Fitting a minibinder to a helical site on an AhpD family alkylhydroperoxidase

This site on an AhpD family alkylhydroperoxidase from Actinomycetes mixes greasy and charged chemistry. Its helices display aliphatic and aromatic side chains among several arginines, so a binder has to cover nonpolar surface while accommodating positive charge. All structures and binding outcomes here are computed predictions, not measurements.

Target sequence: MARIPLDSPRGPLARTIEWAVRRRFGGHLDPVRAAGHHRGVLITGSFFELGVGRWRRLTPSIQLLAVMATAVRLGCDWCVDFGSWSARGKGVPPEKIAAVPRWRDSDHFDDTERLVLAYAEAMTDTPVTVTDEMVAGLRRVFTDAQLVELTTLIAVENMRARTNHALGITSQGFDAACALPASPPSER

Starting 63-residue binder: SRRRDIIKRILRRLLPIVKSGDNPDEELIEILRMLLRASDNPDADEDELLAAAIIIIYDYYYN

The predicted pose of the binder on its target:
Amino acid sequence: MARIPLDSPRGPLARTIEWAVRRRFGGHLDPVRAAGHHRGVLITGSFFELGVGRWRRLTPSIQLLAVMATAVRLGCDWCVDFGSWSARGKGVPPEKIAAVPRWRDSDHFDDTERLVLAYAEAMTDTPVTVTDEMVAGLRRVFTDAQLVELTTLIAVENMRARTNHALGITSQGFDAACALPASPPSER
Amino acid sequence: SRRRDIIKRILRRLLPIVKSGDNPDEELIEILRMLLRASDNPDADEDELLAAAIIIIYDYYYN
């Protein structure tokens, strides 16, 4: 249960943001409503997320795997629900996303995808367990721009997931397909 | 103020564009009217009004 109120927004900015969110995702996002209690977080967070939505040096599949591995590790149920819904909208096989929690035991992931999943976990570990060897492996497959995008996206998901978890934000049922007819985030 | 004048110009240009579309977004029309009314209210926060206008432009044209 959420630890702060998640009321419908008031005021022109918050209503505008929720309009944009509803057009994109078919419903409100509880993390956005939570941010709505703080004007600075709402404004800067909204513009930052608009920017993040345009990052495309990585494929949608790689982006989603990085995000999902992070979300699973941190126990952000909201993130897992939303990410699973987003994966279907982007044409990522549902069985692939479902395999992320136990990716080491799965044959759904190629060598590059396994590097991404391991990296997301290493960046998320406390203390962080990223090594020079791990990064060298990533650099054999990714350009510097791709590695910066990958690294930054995992850090962004750490921020989202830790915030959501701390505020008690849980699943909204996005992955229940019949309730959310909207386009996936990356197509807008 | 100068910022308020810019906001008003943007909103006055956007409203007829949105209304003339093949399937006008009635909620966006209501939001634009609300923002125009707020732009004439001296107590309204100009930073919020500007941020709202930018978000509408971004979402309408680029997203």
């Amino acid at each position: 249960m959420a630890r702060i109120p998640l009321d419908s927004p008031r005021g022109p900015l918050a209503r505008t943001i929720e309009w944009a969110v509803r057009r994109r995702f078919g419903g409100h996002l509880d993390p956005v409503r939570a941010a709505g209690h703080h004007r600075g977080v709402l404004i800067t967070g909204s513009f930052f997320e608009l920017g993040v939505g345009r990052w495309r040096r990585l494929t949608p599949s790689i982006q989603l795997l990085a995000v999902m591995a992070t979300a699973v590790r941190l126990g952000c149920d909201w993130c897992v629900d939303f990410g699973s819904w987003s994966a279907r909208g982007k044409g990522v096989p549902p069985e692939k996303i479902a395999a992320v929690p136990r990716w080491r035991d799965s044959d759904h992931f190629d060598d590059t995808e396994r590097l991404v999943l391991a990296y997301a976990e290493a960046m998320t570990d406390t203390p962080v367990t990223v090594t020079d060897e791990m990064v060298a492996g990533l650099r054999r497959v990714f350009t510097d721009a791709q590695l910066v995008e990958l690294t930054t996206l995992i850090a962004v998901e750490n921020m989202r997931a830790r915030t959501n978890h701390a505020l008690g934000i849980t699943s909204q049922g996005f992955d229940a397909a019949c309730a959310l007819p909207a386009s996936p985030p990356s197509e807008r | 103020s100068r910022r308020r004048d810019i906001i008003k110009r943007i909103l006055r240009r956007l409203l007829p564009i949105v209304k003339s579309g093949d399937n006008p977004d009635e909620e966006l029309i209501e939001i634009l009217r609300m923002l125009l009314r707020a732009s004439d209210n001296p107590d309204a926060d100009e930073d919020e009004l500007l941020a709202a206008a930018i978000i509408i432009i971004y979402d309408y044209y680029y997203n």

The binder meets the target mainly through its second and third helices. The second lies along the target's Pro12, Arg15, Thr16 and Trp19, and the third runs past the target's Leu13, Thr16, Phe47 and Leu50. Acidic binder residues pair with the target's Arg15, Arg23 and Arg39. Every swap is in the binder, and each variant is built on and compared with the current lead, initially the starting design.

The variant I31K with A51L ranks worse, and its placement on the target is uncertain. In the lead, binder Ile31 rests against the target's Thr16 and Trp19, and Ala51 against its Leu13 and Phe47. Lysine may bring unwelcome charge to a nonpolar contact near target Arg15, but the swaps cannot be separated.

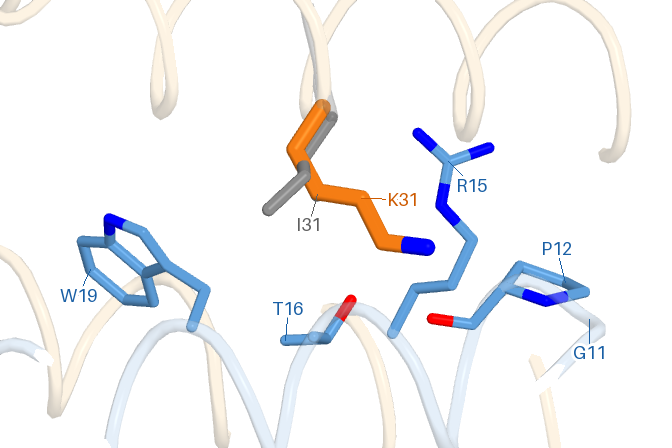
I31K, laid onto the earlier design's pose near target Arg15, Thr16 and Trp19, with the old side chain gray, the new one orange and target residues blue. These views use one predicted model apiece and draw its polar contacts as dashes; a bond that most other predictions lack is treated as absent in the text.

D25S with A52V gives a large predicted loss and no dependable binding geometry. Binder Asp25 hydrogen-bonds to target Trp19 and forms a salt bridge with target Arg23, which neutral serine cannot reproduce. Valine also adds bulk beside the target's Leu13 and Thr16, so either swap could contribute.

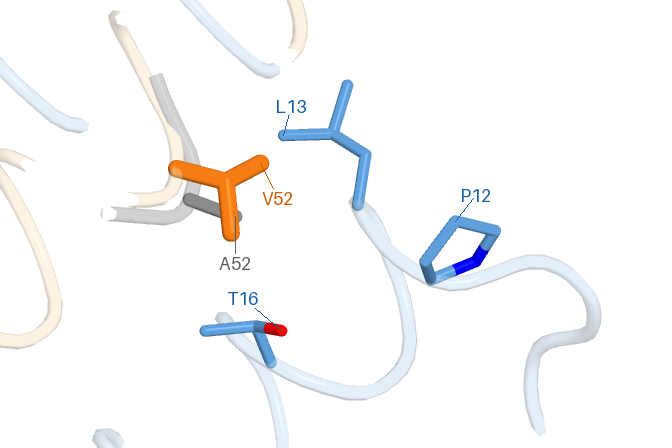
A52V beside target Pro12, Leu13 and Thr16.

I31L with I55L ranks lower. Binder Leu31 keeps the target's Thr16 and Trp19 and adds Arg15, while binder Leu55 meets the same Thr16, Ile17 and Phe47 as before. Binder Ala51 loses target Phe47, and binder Leu49 gains target Pro12. Isoleucine's branching may fit better, though these contacts offer no clear explanation.

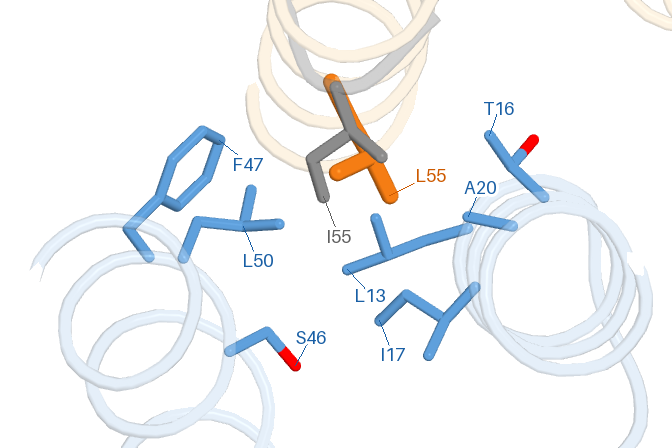
I55L among target Thr16, Ile17 and Phe47.

A52M with N63A comes out behind in the prediction. Methionine extends binder position 52 beyond the target's Leu13 and Thr16 to Pro12, while the terminal residue only grazes target Arg24 in either form. Binder Asp59 trades its salt bridge with target Arg23 for a backbone hydrogen bond and gains target Ala20, suggesting that the third helix settles differently.

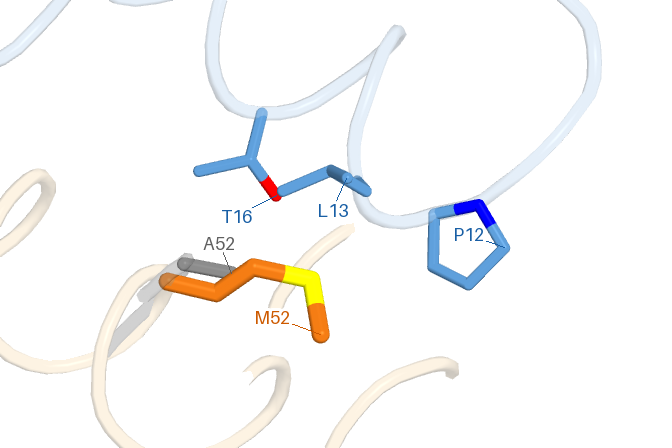
A52M next to target Pro12, Leu13 and Thr16.

Combining L28V and I31V ranks worse, leaving the complex poorly defined. Both original side chains, in the binder's second helix, lean on target Trp19. Each valine is a carbon smaller and may leave that broad indole ring less well covered.

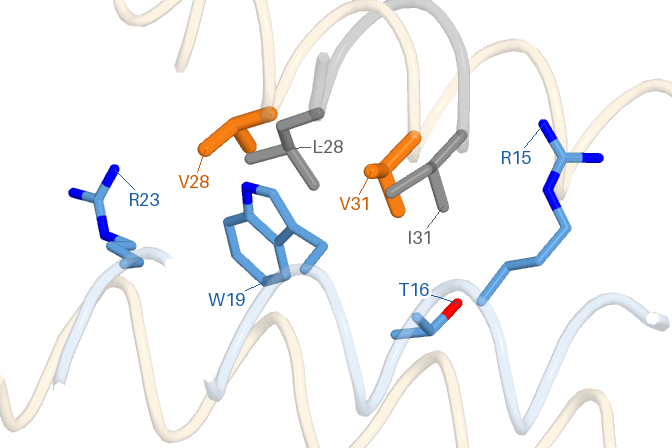
L28V and I31V near target Arg15, Thr16, Trp19 and Arg23.

L35M with I54V leaves the ranking about level, and the lead stays. Binder Leu35 sits against target Pro12, whereas methionine only brushes Pro12 and Thr16. Valine at binder position 54 still reaches target Phe47. Both positions appear to tolerate these conservative changes.

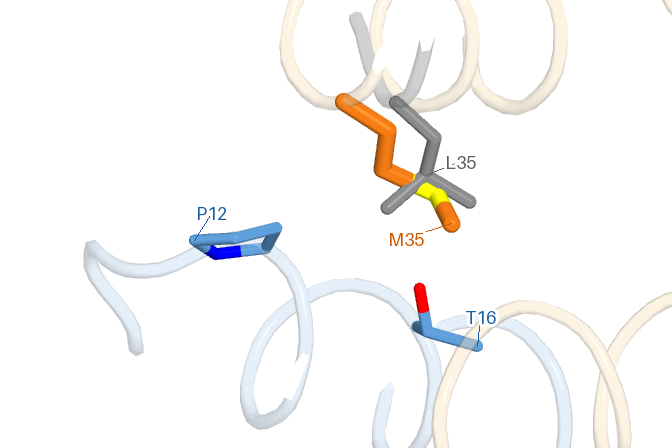
L35M beside target Pro12 and Thr16.

A51L with Y58E ranks better and becomes the current lead. In the third helix, Leu51 keeps alanine's contacts with the target's Leu13 and Phe47 and extends to Ile43 and Ser46, plausibly filling spare nonpolar space. Binder Tyr58 lay against the target's Leu50 and Arg54 and hydrogen-bonded to the Leu50 backbone; glutamate instead forms a salt bridge with that arginine. Either swap could supply the gain, and A51L's success here points toward I31K as the earlier liability.

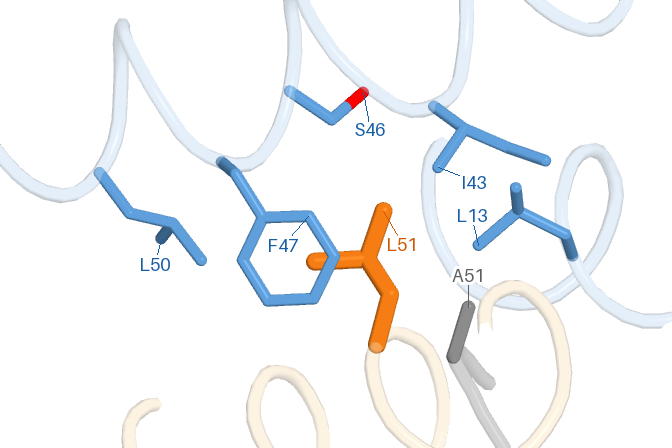
A51L among target Leu13, Ile43, Ser46 and Phe47.

I54R alone is predicted to bind more tightly and is carried forward. The binder's isoleucine touched target Phe47, while the arginine lies against target Leu50 and brings its charge close to the target's own Arg54. That should be repulsive, so the contacts do not readily explain the gain. Binder Glu58, one helical turn away, might offset the charge.

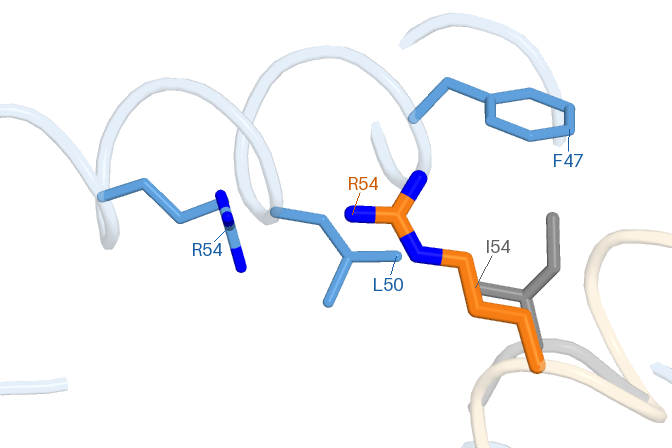
Binder swap I54R near the target's Phe47, Leu50 and Arg54.

L51V with I55L is a predicted loss. Valine keeps the target's Leu13 and Phe47 but falls short of Ile43 and Ser46, consistent with binder position 51 benefiting from reach. Binder Leu55 adds target Leu50 to its Thr16 and Ile17 contacts. I55L has now appeared in two losing variants and may share the blame.

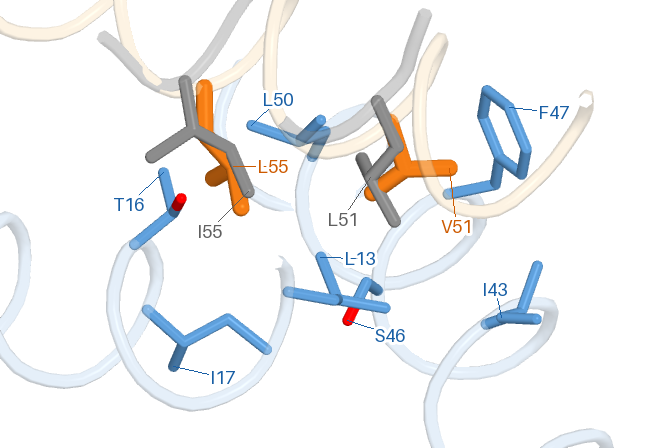
L51V and I55L facing target Leu13, Thr16, Ile17, Ile43, Ser46 and Phe47.

N41D with D59Y comes out ahead in the prediction, and both swaps join the lead. Binder position 41 is in a loop, with no persistent target contact before or after. Tyr59 keeps aspartate's contacts with the target's Trp19 and Ala20 and its backbone hydrogen bond to Arg23, and adds Arg24. Binder Tyr60 and Tyr62 also engage the target's Arg23 and Arg24 respectively, and binder Glu27 pairs with target Arg15. Aromatic rings lie well against arginine side chains, making D59Y the likelier contributor, though it is not isolated.

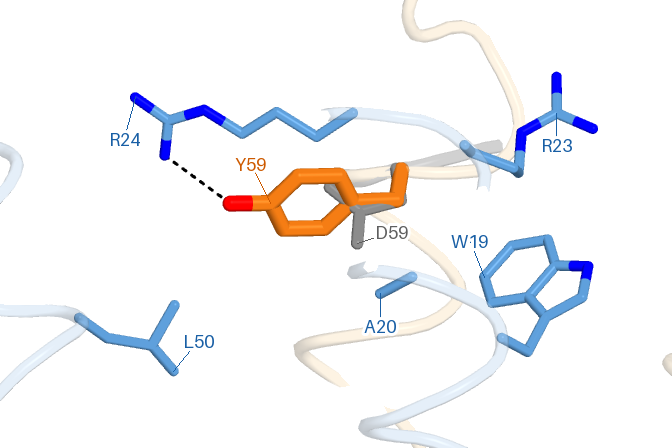
D59Y beside target Trp19, Ala20, Arg23 and Arg24.

L28V with A52L ranks far lower, and the binder cannot be placed reliably. Valine shortens the side chain touching target Trp19, while leucine adds considerable bulk where alanine sits close to target Thr16. Lost coverage, crowding or both could be responsible.

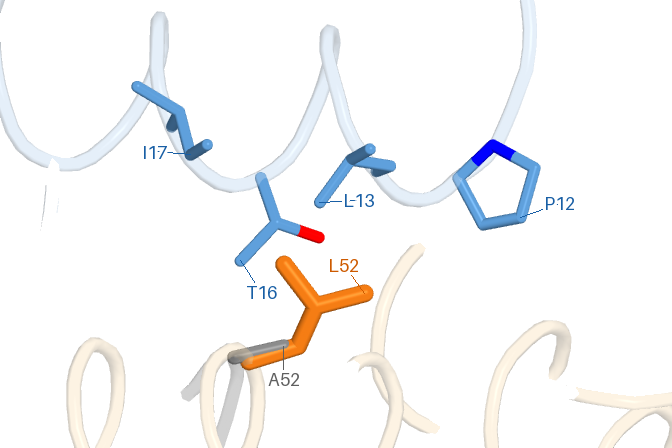
A52L near target Pro12, Leu13, Thr16 and Ile17.

S39A with A52M is predicted to bind more weakly. Binder position 39, in the second helix, has no lasting contact either way. Met52 spreads from target Thr16 to Pro12 and Leu13, while binder Leu35 loses Pro12, so the long side chain may be displacing a neighbor.

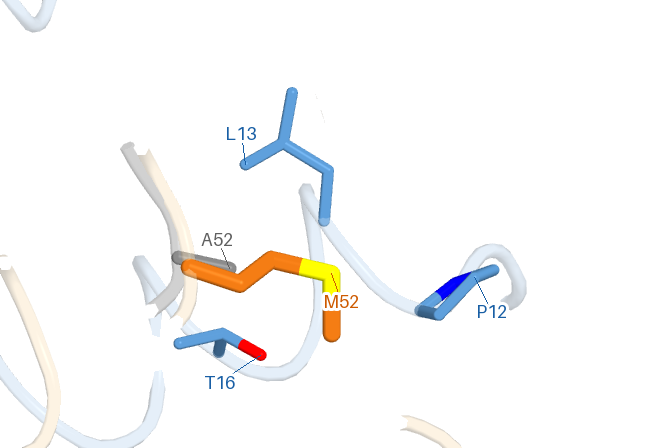
A52M against target Pro12, Leu13 and Thr16.

R4K with A52M ranks much worse. Position 4, in the binder's first helix, has no steady hold on the target. Met52 again reaches the target's Pro12 and Leu13 as binder Leu35 loses Pro12. Binder Ile31 also loses target Arg15, although binder Asp45 gains a salt bridge to target Arg39. Methionine is the recurring suspect, but the contacts do not clearly explain why this loss is larger.

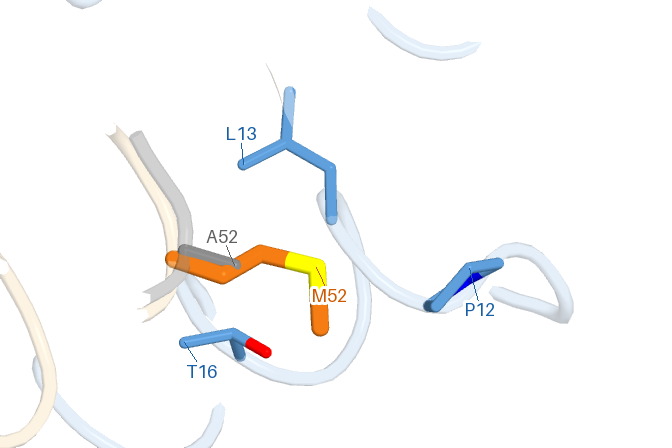
A52M with target Pro12, Leu13 and Thr16 around it.

L51F with A52V ranks higher and becomes the current lead. Binder Phe51 keeps the target's Ile43, Ser46 and Phe47, releases Leu13 and reaches Leu50, placing a ring in largely nonpolar surroundings. Binder Val52 picks up Leu13 while retaining Thr16, so the swaps may complement each other. Binder Ile56 also gains target Trp19. Valine's acceptance here suggests that its earlier failure owed more to D25S or to the different background.

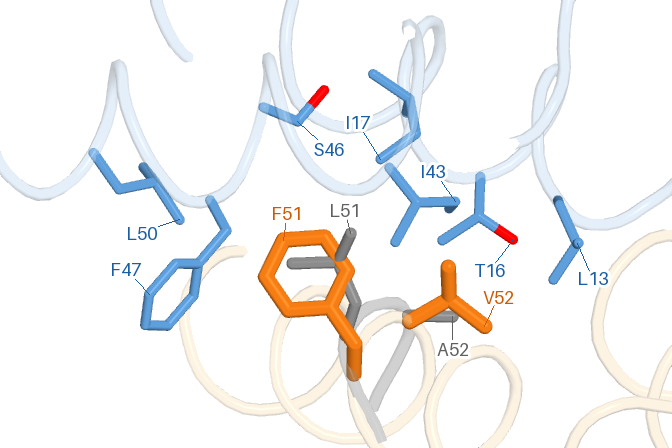
L51F and A52V among target Leu13, Thr16, Ile43, Ser46, Phe47 and Leu50.

V52T with E58N produces a large predicted loss, with no trustworthy arrangement of the complex. Threonine resembles valine in shape but puts a hydroxyl where the binder meets the target's Leu13 and Thr16. Asparagine removes a negative charge that only skims target Arg54 but may balance the binder's Arg54. Either change could be costly.

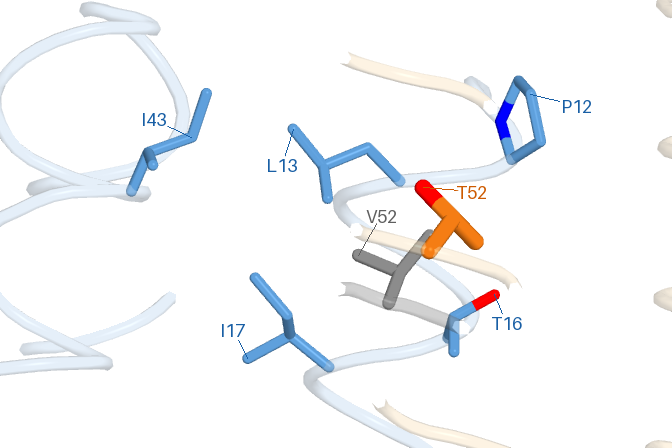
V52T near target Pro12, Leu13 and Thr16.

The best design overall is the lead made by L51F with A52V. It carries N41D, A51F, A52V, I54R, Y58E and D59Y relative to the start, ranks far better, and has a confidently predicted interface.

Final binder: SRRRDIIKRILRRLLPIVKSGDNPDEELIEILRMLLRASDDPDADEDELLFVARIIIEYYYYN

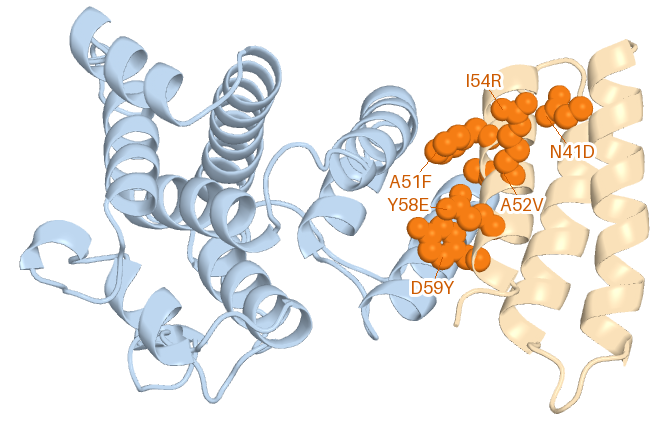
The final complex, with the target pale blue, the binder pale orange and side chains that differ from the start as orange spheres.

The predictions favor a closely fitted nonpolar core with acidic and aromatic residues around it. At binder position 51 they favor a large hydrophobe against the target's Ile43, Phe47 and Leu50, and at 52 a compact alanine or valine by its Leu13 and Thr16. Binder Leu28, Ile31, Ile55 and Ile56 cover the target's Thr16 and Trp19, while Met34 and Leu35 cover its Pro12. Tyrosines at binder positions 59, 60 and 62 suit the target's stretch from Trp19 to Arg24. Binder Asp25 pairs with target Arg23, Glu27 and Glu30 with Arg15, and Glu48 with Arg39. Arginine at binder position 54 is favored alongside Glu58, although neither makes a firm target contact in the final model.

The predictions discourage long or polar side chains at binder position 52, smaller ones at 28, 31 and 51, lysine at 31, leucine at 31 or 55, and removing the charge at 25 or 58. These cautions all come from paired swaps, so each is an inference about a position, with the case against methionine at 52 the most consistently repeated.